Scientist: What is the target, and where does the binder sit?

Colleague: It is an auto-transporter adhesin head GIN domain-containing protein from Alphaproteobacteria. The site spans strands and adjoining loops, with many acidic side chains around a methionine-containing patch.

Scientist: Here is the target sequence: MLINPLRAVTALAASAAVLAGMSSAETFTASEISFRDITGTVEIKTTSGDEMDISIQQGTTYRQVRLEEKDGVVTVVMDPWKEEEGLDCCDKRITRTFDARATREMTTGEPLDEALFADYPTIEVSMPFQGDVEFIDARIKLAMERLGGALHLDSCFVYGETSDLEEAVVNIIHGSRLVMGNVSAGLEIDVSGDADLRVGDASMVDVDVAGPGDVILGDIDGMLDISIAGSGLVRAARLDGPMTTRIAGSGAVAVKAGTADKLRAFIDGSGAIFFGGAVTQPELKLYGSSEVRVDEINGRLTHHGSGAVYVKGVKVDD

The starting design is a helical minibinder of 64 residues: DEEERRRRRRRMFVFFQRRMRRKLRRAYDETDEDDEEARREALQETAEELQEQFEDFLEILARD

Folding the sequences together gives this model.
Amino acid sequence: MLINPLRAVTALAASAAVLAGMSSAETFTASEISFRDITGTVEIKTTSGDEMDISIQQGTTYRQVRLEEKDGVVTVVMDPWKEEEGLDCCDKRITRTFDARATREMTTGEPLDEALFADYPTIEVSMPFQGDVEFIDARIKLAMERLGGALHLDSCFVYGETSDLEEAVVNIIHGSRLVMGNVSAGLEIDVSGDADLRVGDASMVDVDVAGPGDVILGDIDGMLDISIAGSGLVRAARLDGPMTTRIAGSGAVAVKAGTADKLRAFIDGSGAIFFGGAVTQPELKLYGSSEVRVDEINGRLTHHGSGAVYVKGVKVDD
Amino acid sequence: DEEERRRRRRRMFVFFQRRMRRKLRRAYDETDEDDEEARREALQETAEELQEQFEDFLEILARD
Repeated sequence: MLINPLRAVTALAASAAVLAGMSSAETFTASEISFRDITGTVEIKTTSGDEMDISIQQGTTYRQVRLEEKDGVVTVVMDPWKEEEGLDCCDKRITRTFDARATREMTTGEPLDEALFADYPTIEVSMPFQGDVEFIDARIKLAMERLGGALHLDSCFVYGETSDLEEAVVNIIHGSRLVMGNVSAGLEIDVSGDADLRVGDASMVDVDVAGPGDVILGDIDGMLDISIAGSGLVRAARLDGPMTTRIAGSGAVAVKAGTADKLRAFIDGSGAIFFGGAVTQPELKLYGSSEVRVDEINGRLTHHGSGAVYVKGVKVDD
Repeated sequence: DEEERRRRRRRMFVFFQRRMRRKLRRAYDETDEDDEEARREALQETAEELQEQFEDFLEILARD
């Protein structure tokens, strides 16, 4: 039984170099990498140096995976045999079939079916710690080490994990299961569909959920801005800082502990906000069957609409 | 490292500026282009909210 996948790839490559695609490796002086329209597996490691090493196992779906360097930025470009494999995530011809399989597997709780990516490239990157990573219109299985810079992920599907980042901007249209480390500067999450995101501690956080997605955050020492349209759920372990929340539908926001320096909330529907701590001068516009539950209110409560406010389980105002 | 803290603060500032532009664009795009009053009101309301959040953001930067 082979434990070393390189030996297995080497044996297969003797017969597969013509049919299954090729392996390549290239080095650049670069600190930024941008992947365009990739479906594949990406692993990113970081070093203290200034070089970027990129290893590609091409697979069979693309005629080639090209690397283009300009001004310290490497762009990874896919050249498919079939025109439809070059279309972005939003094209409905092929995308629905891939996304339906991925969504089914994620909703059943089963492990990701590795066969989804079998014919697509595997790309391994070693790059400067003080660098940036971007994905445009991606469907990926992802593993990233710590990055002292930004991840910008514009994708239809992501499965995997990162370690700590300085900044993260994550836009997901169809589905995900992504675990990220701490995000020390800014975190932006915009998800539609069946997303399952976990993030560690953060500072400035902006979350927009359309549909049934779930986002779980650690401790937030900064600010938290949440918008939910649908039945999604956003949870945080702790917030120390201002909080703004908009819910249209039946979604919920739950913060387990902390102090909200200011709480501004708008809920239209059956949604709810739970805050396991004190809120200062809350301004609440609560309509429908909505509710806000907190442990303590400091200062004046401003409350409009038919929704209910509870302090330590006791209804206030009405 | 002082240089890392300065880089982090610049990233936070750029992040907030992009966020403000995105929210204003969303407010513009989500209103009926034939209803100039509704569009102006949505943009004004969004701008006022962003101004309040900007002052909170500056306080966060000062802590760091």

How should I read the comparisons?

Colleague: All structures and effects on binding come from calculation, not experiment. Each variant is compared with the working design, meaning the best so far, and a swap is kept only if it improves on that design.

Scientist: What does p.Phe15Thr do in the binder's first helix?

Colleague: Phe15 rests against the target's Glu167, Gly186, Leu187, Glu188 and Met204. The swap is predicted to diminish binding. The variant has no reliable placement, probably because threonine cannot cover the surface the ring does.

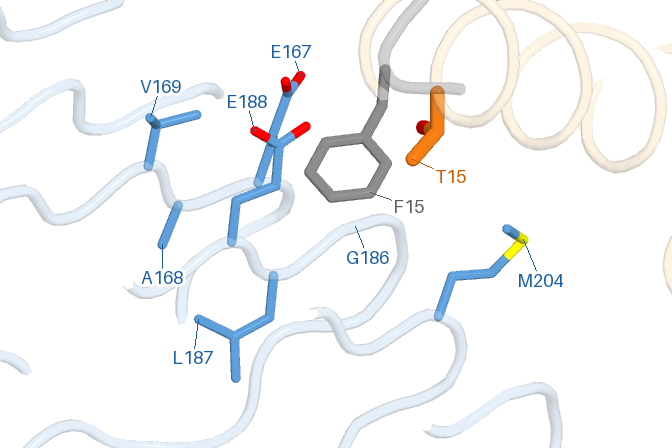
The p.Phe15Thr swap, with the old side chain gray, the new one orange, and target residues including Gly186, Leu187 and Met204 blue. Throughout, dashed lines are the polar contacts of just the one model drawn; the text counts only contacts that most of the models share.

Scientist: And p.Asp56Met, in the second helix?

Colleague: Asp56 lies against target Pro242. The predicted effect is neutral, so aspartate stays. Methionine touches Pro242 and also target Lys262, while binder Gln53 loses its hydrogen bond to target Asp225. These changes may cancel.

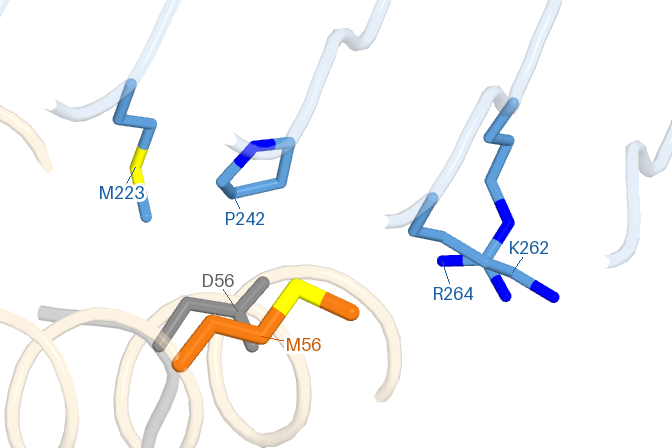
The p.Asp56Met swap with target Met223, Pro242, Lys262 and Arg264.

Scientist: What about p.Gln53Asn?

Colleague: Besides that hydrogen bond, Gln53 contacts target Met223. The calculation disfavors this swap. No dependable bound arrangement emerges, but asparagine, one methylene shorter, may be unable to reach both partners.

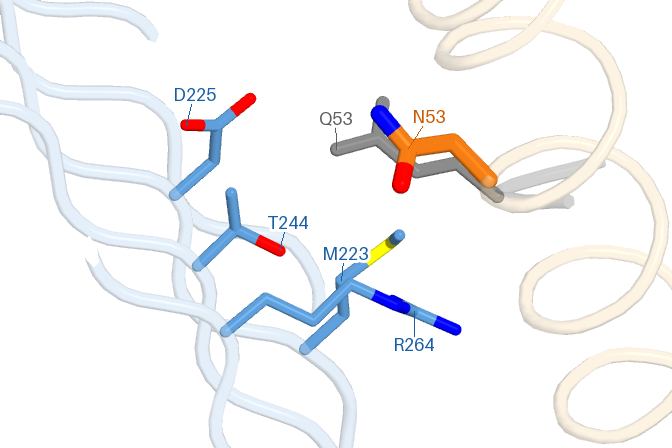
The p.Gln53Asn swap with target Met223, Asp225 and Thr244.

Scientist: How does p.Ile60Leu fare?

Colleague: Ile60, further along the second helix, sits on target Gly222 and Met223. Leucine is expected to hurt, and leaves the binder's position uncertain. The two residues are the same size, so where the side chain branches may matter.

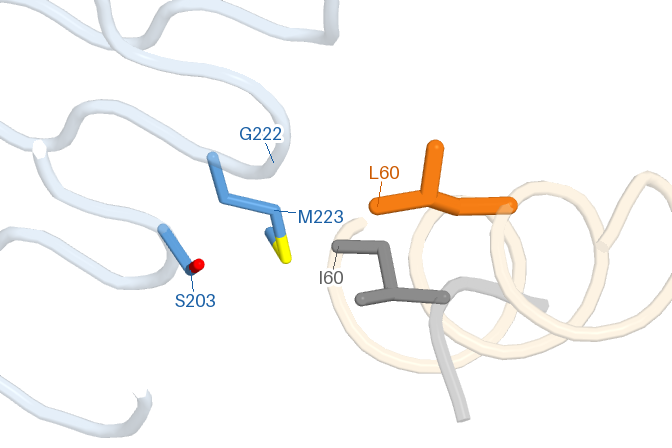
The p.Ile60Leu swap with target Ser203, Gly222 and Met223.

Scientist: What happens with p.Phe15Glu?

Colleague: This replaces the ring lying across target Gly186 to Glu188, Glu167 and Met204. The predicted effect is negative. The new contacts cannot be assigned reliably, but the swap probably sacrifices packing while bringing an acid close to the target's glutamates.

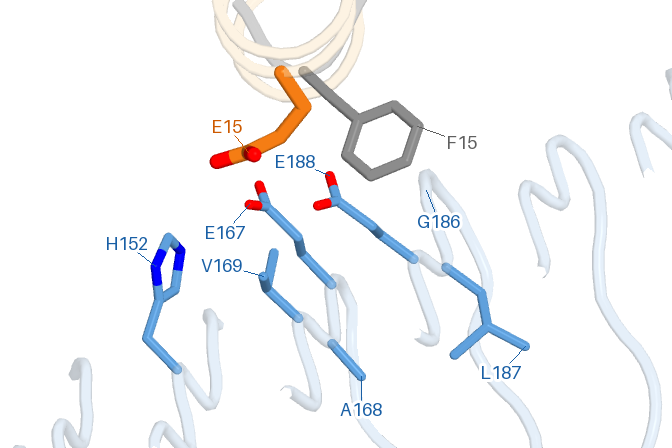
The p.Phe15Glu variant laid onto the earlier design's pose, with target Glu167, Val169 and Glu188.

Scientist: And p.Phe15Asp?

Colleague: The same ring contacts are at stake. Aspartate is also disfavored by the calculation, again without a trustworthy placement. Since neutral threonine fares poorly too, the likeliest shared cause is loss of the large nonpolar ring.

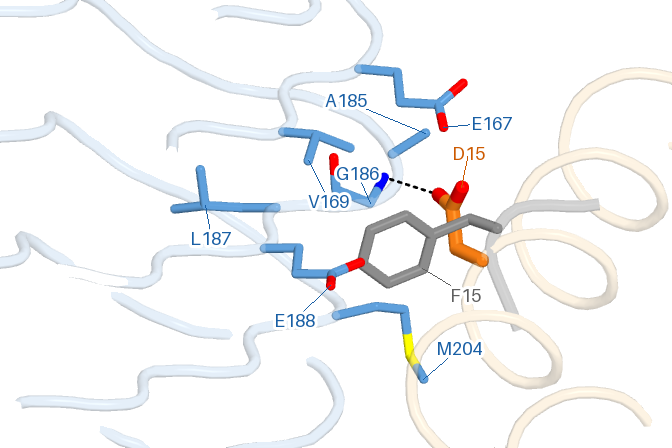
The p.Phe15Asp swap with target Glu167, Gly186, Glu188 and Met204.

Scientist: What does p.Arg18Lys change?

Colleague: Arg18, in the first helix, forms a salt bridge with target Glu167. Predicted binding is essentially unchanged. Lysine keeps the bridge, suggesting either positive side chain serves. The starting sequence remains the working design.

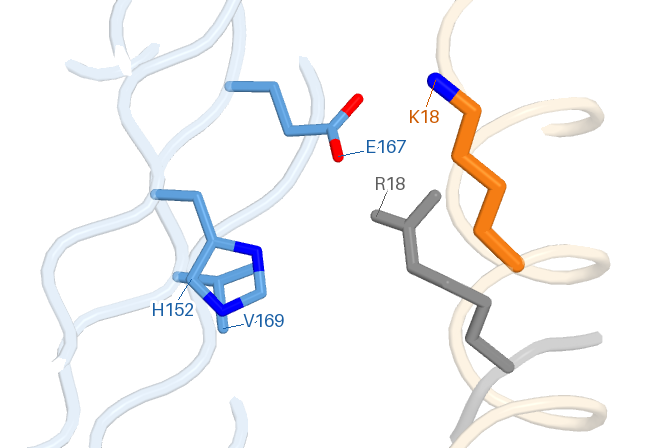
The p.Arg18Lys swap with target His152, Glu167 and Val169.

Scientist: What about p.Arg25Gln?

Colleague: Arg25 is on the same helix and has no lasting contact with the target. The swap is predicted to boost binding, and joins the working design. Glutamine has no steady partner there either, so the contacts do not explain the gain.

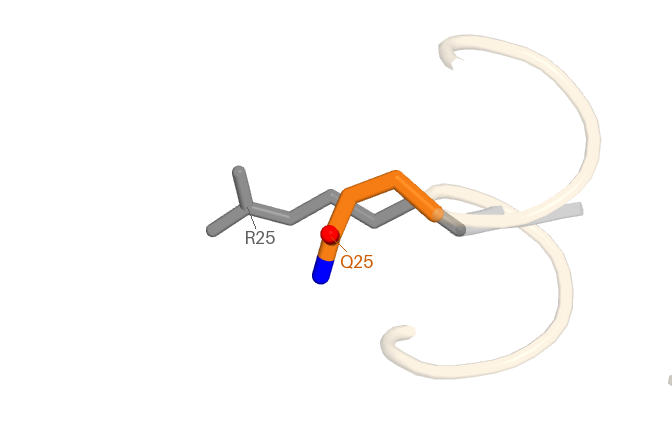
The p.Arg25Gln swap, with no target residue near enough to draw.

Scientist: And next door, p.Arg26Gln?

Colleague: Arg26 makes salt bridges with target Asp190 and Asp208. Here glutamine is expected to hurt. It holds no persistent target contact, and binder Arg11 stops resting against target Glu167. Losing the charge pairing is the likely cost.

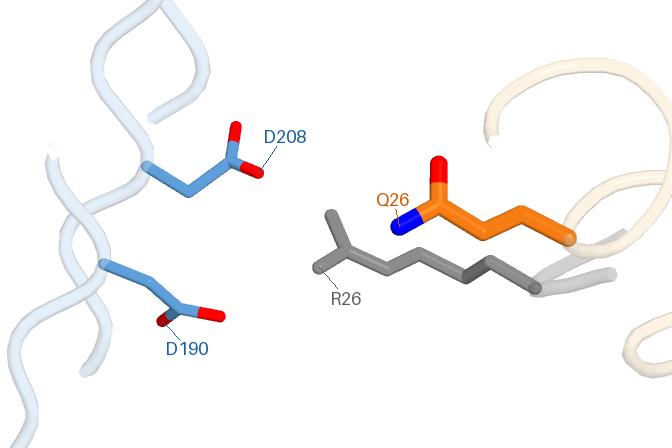
The p.Arg26Gln swap with target Asp190 and Asp208.

Scientist: How about p.Arg26Tyr?

Colleague: It replaces the same arginine that bridges those aspartates. The predicted effect is strongly negative, and the binder cannot be placed with confidence. Tyrosine also lacks the positive charge, and its rigid ring may be harder to accommodate than glutamine. Arg26 stays.

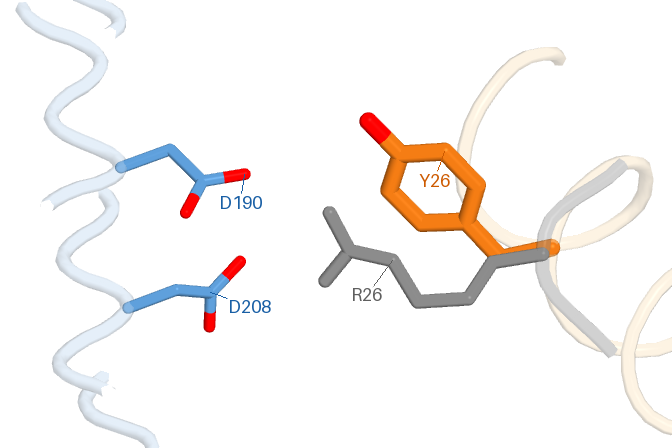
The p.Arg26Tyr swap with target Asp190 and Asp208.

Scientist: What does p.Arg19Leu do?

Colleague: In the working design, first-helix Arg19 leans on target Asp206 and forms salt bridges with it and Asp225. Leucine is favored by the calculation and is carried forward. It nestles against target Glu188 and Asp206, while binder Arg22 gains contact with target Val169, and binder Glu49 with target Arg246.

There are apparent costs: binder Lys23 loses its bridge to target Asp225, binder Arg11 leaves target Glu167, and binder Glu4 approaches the like-charged target Glu166. Better packing may outweigh them.

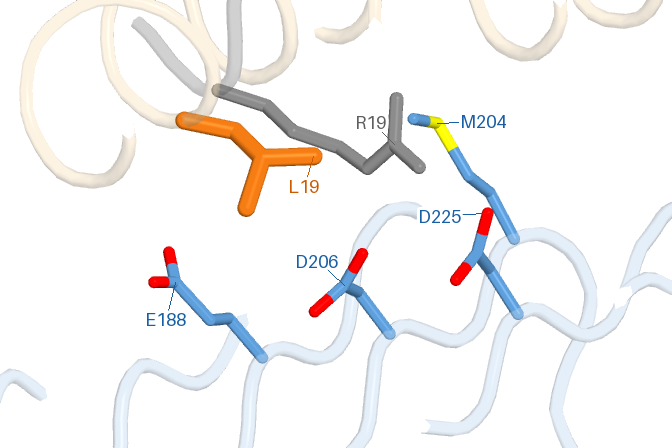
The p.Arg19Leu swap with target Glu188, Met204, Asp206 and Asp225.

Scientist: And p.Arg63Pro?

Colleague: Arg63, at the end of the second helix, only grazes target Gly222 and Asp261. The swap is predicted to diminish binding sharply. Proline makes no stable target contact, and the binder shifts. Its Phe15 trades target Glu167 for Val205, and its Arg18 and Arg22 gain bridges to target Glu188 and Asp206, respectively. Binder Arg8 loses its hydrogen bond to the target's Ser184 backbone, and binder Glu4 moves away from target Glu166. Proline may disturb the helix end, though the contacts alone do not explain so large a drop.

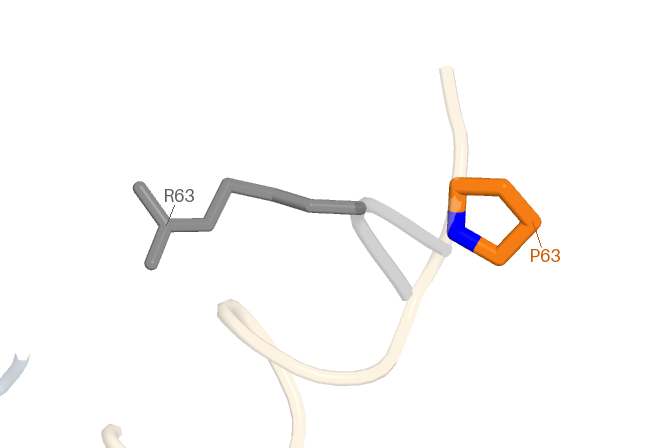
The p.Arg63Pro swap, with the old binder laid onto the new pose and no target residue near enough to draw.

Scientist: What about p.Glu52Gln?

Colleague: Second-helix Glu52 forms a salt bridge with target Arg246 and lies against Arg264. The swap is expected to neither help nor hurt, and is not kept. Glutamine retains only the Arg264 contact, and binder Glu4 no longer sits near target Glu166. The bridge seems dispensable, or its loss is offset.

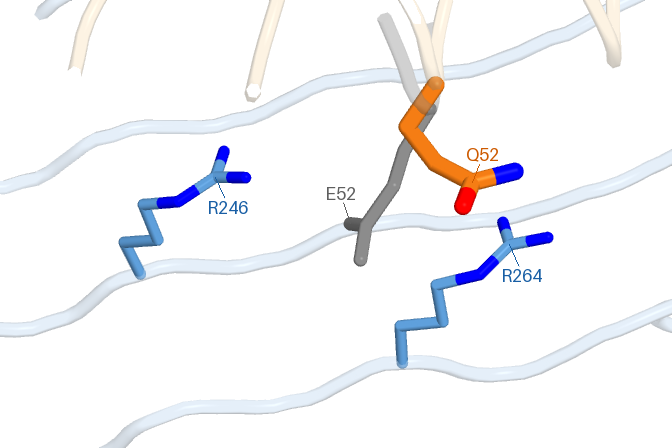
The p.Glu52Gln swap with target Arg246 and Arg264.

Scientist: How does p.Ile60Thr compare?

Colleague: Ile60 still touches target Gly222 and Met223. The calculation shows no clear preference, so isoleucine stays. Threonine keeps only Gly222, while binder Arg63 gains a salt bridge to target Asp221 and a hydrogen bond to the target's Asp240 backbone. Threonine branches at the beta carbon as isoleucine does, which may be why it is tolerated where leucine is not.

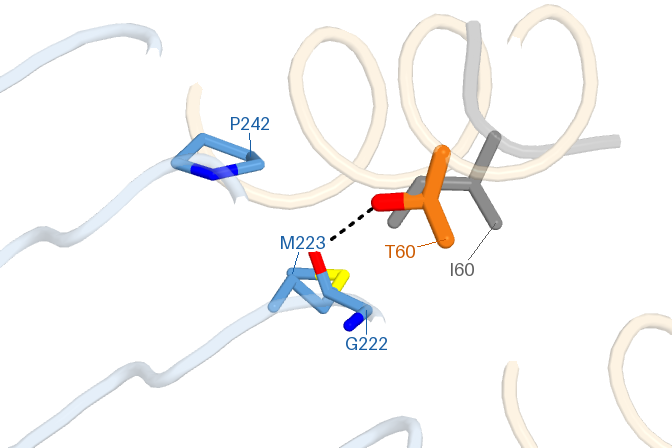
The p.Ile60Thr swap with target Gly222, Met223 and Pro242.

Scientist: What happens with p.Glu36Pro?

Colleague: Glu36, near the start of the second helix, has no regular partner on the target. The swap is predicted to boost binding greatly, and enters the working design. Proline has no such partner either, but the binder repositions. Its Arg11 settles against target Glu167 and Ala185, its Phe15 exchanges target Glu167 and Leu187 for Val205, and its Glu4 leaves target Glu166. Proline often suits a helix's first turn, so it may act indirectly by stiffening the backbone.

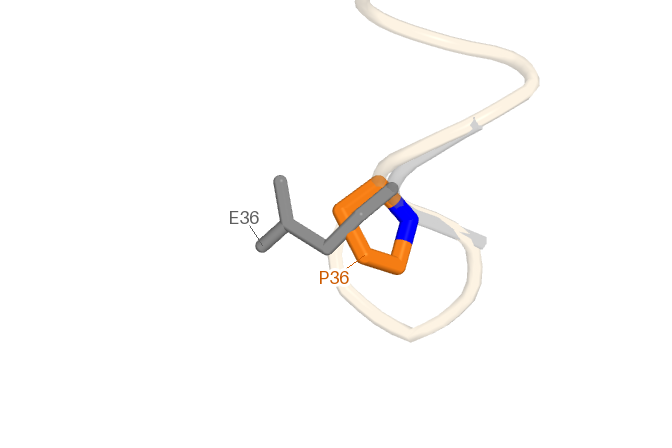
The p.Glu36Pro swap, with the old binder laid onto the new pose and no target residue near enough to draw.

Scientist: Which design comes out best overall?

Colleague: The one combining p.Arg25Gln, p.Arg19Leu and p.Glu36Pro. It is strongly favored over the start, and its interface is predicted with confidence. Its sequence is: DEEERRRRRRRMFVFFQRLMRRKLQRAYDETDEDDPEARREALQETAEELQEQFEDFLEILARD

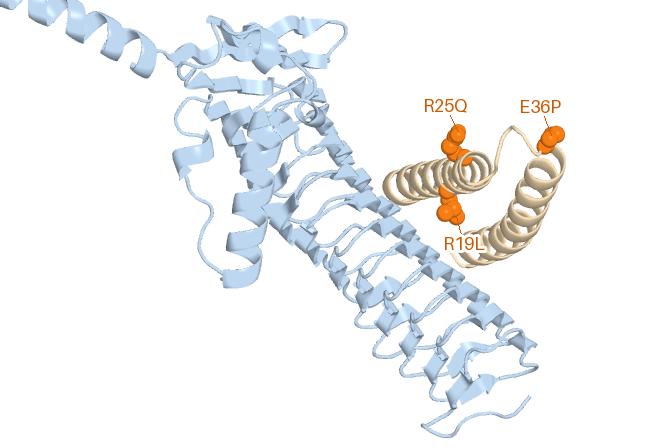
The final complex, with the target pale blue, the binder pale orange, and the changed side chains Leu19, Gln25 and Pro36 as orange spheres.

Scientist: So what does this target want from a binder?

Colleague: The predictions favor a nonpolar center bordered by positive charge. The binder's Met12, Phe15, Phe57 and Ile60 gather on target Met204. Among the residues tried, position 15 prefers the aromatic ring, position 60 a beta-branched side chain, and position 19 leucine, despite its acidic neighbors.

Around them, binder Arg7, Arg11, Arg18, Arg22, Lys23 and Arg26 pair with target acids. Arginine is preferred at 26, facing target Asp208, while 18 also accepts lysine. Binder Gln53 appears to need its full length to hydrogen-bond with target Asp225 and Thr244, whereas positions 52 and 56 tolerate the swaps tried. Away from the interface, Gln25 and Pro36 are favored.

The calculations argue against small polar or acidic residues at 15, neutral ones at 26, asparagine at 53, leucine at 60 and proline at 63.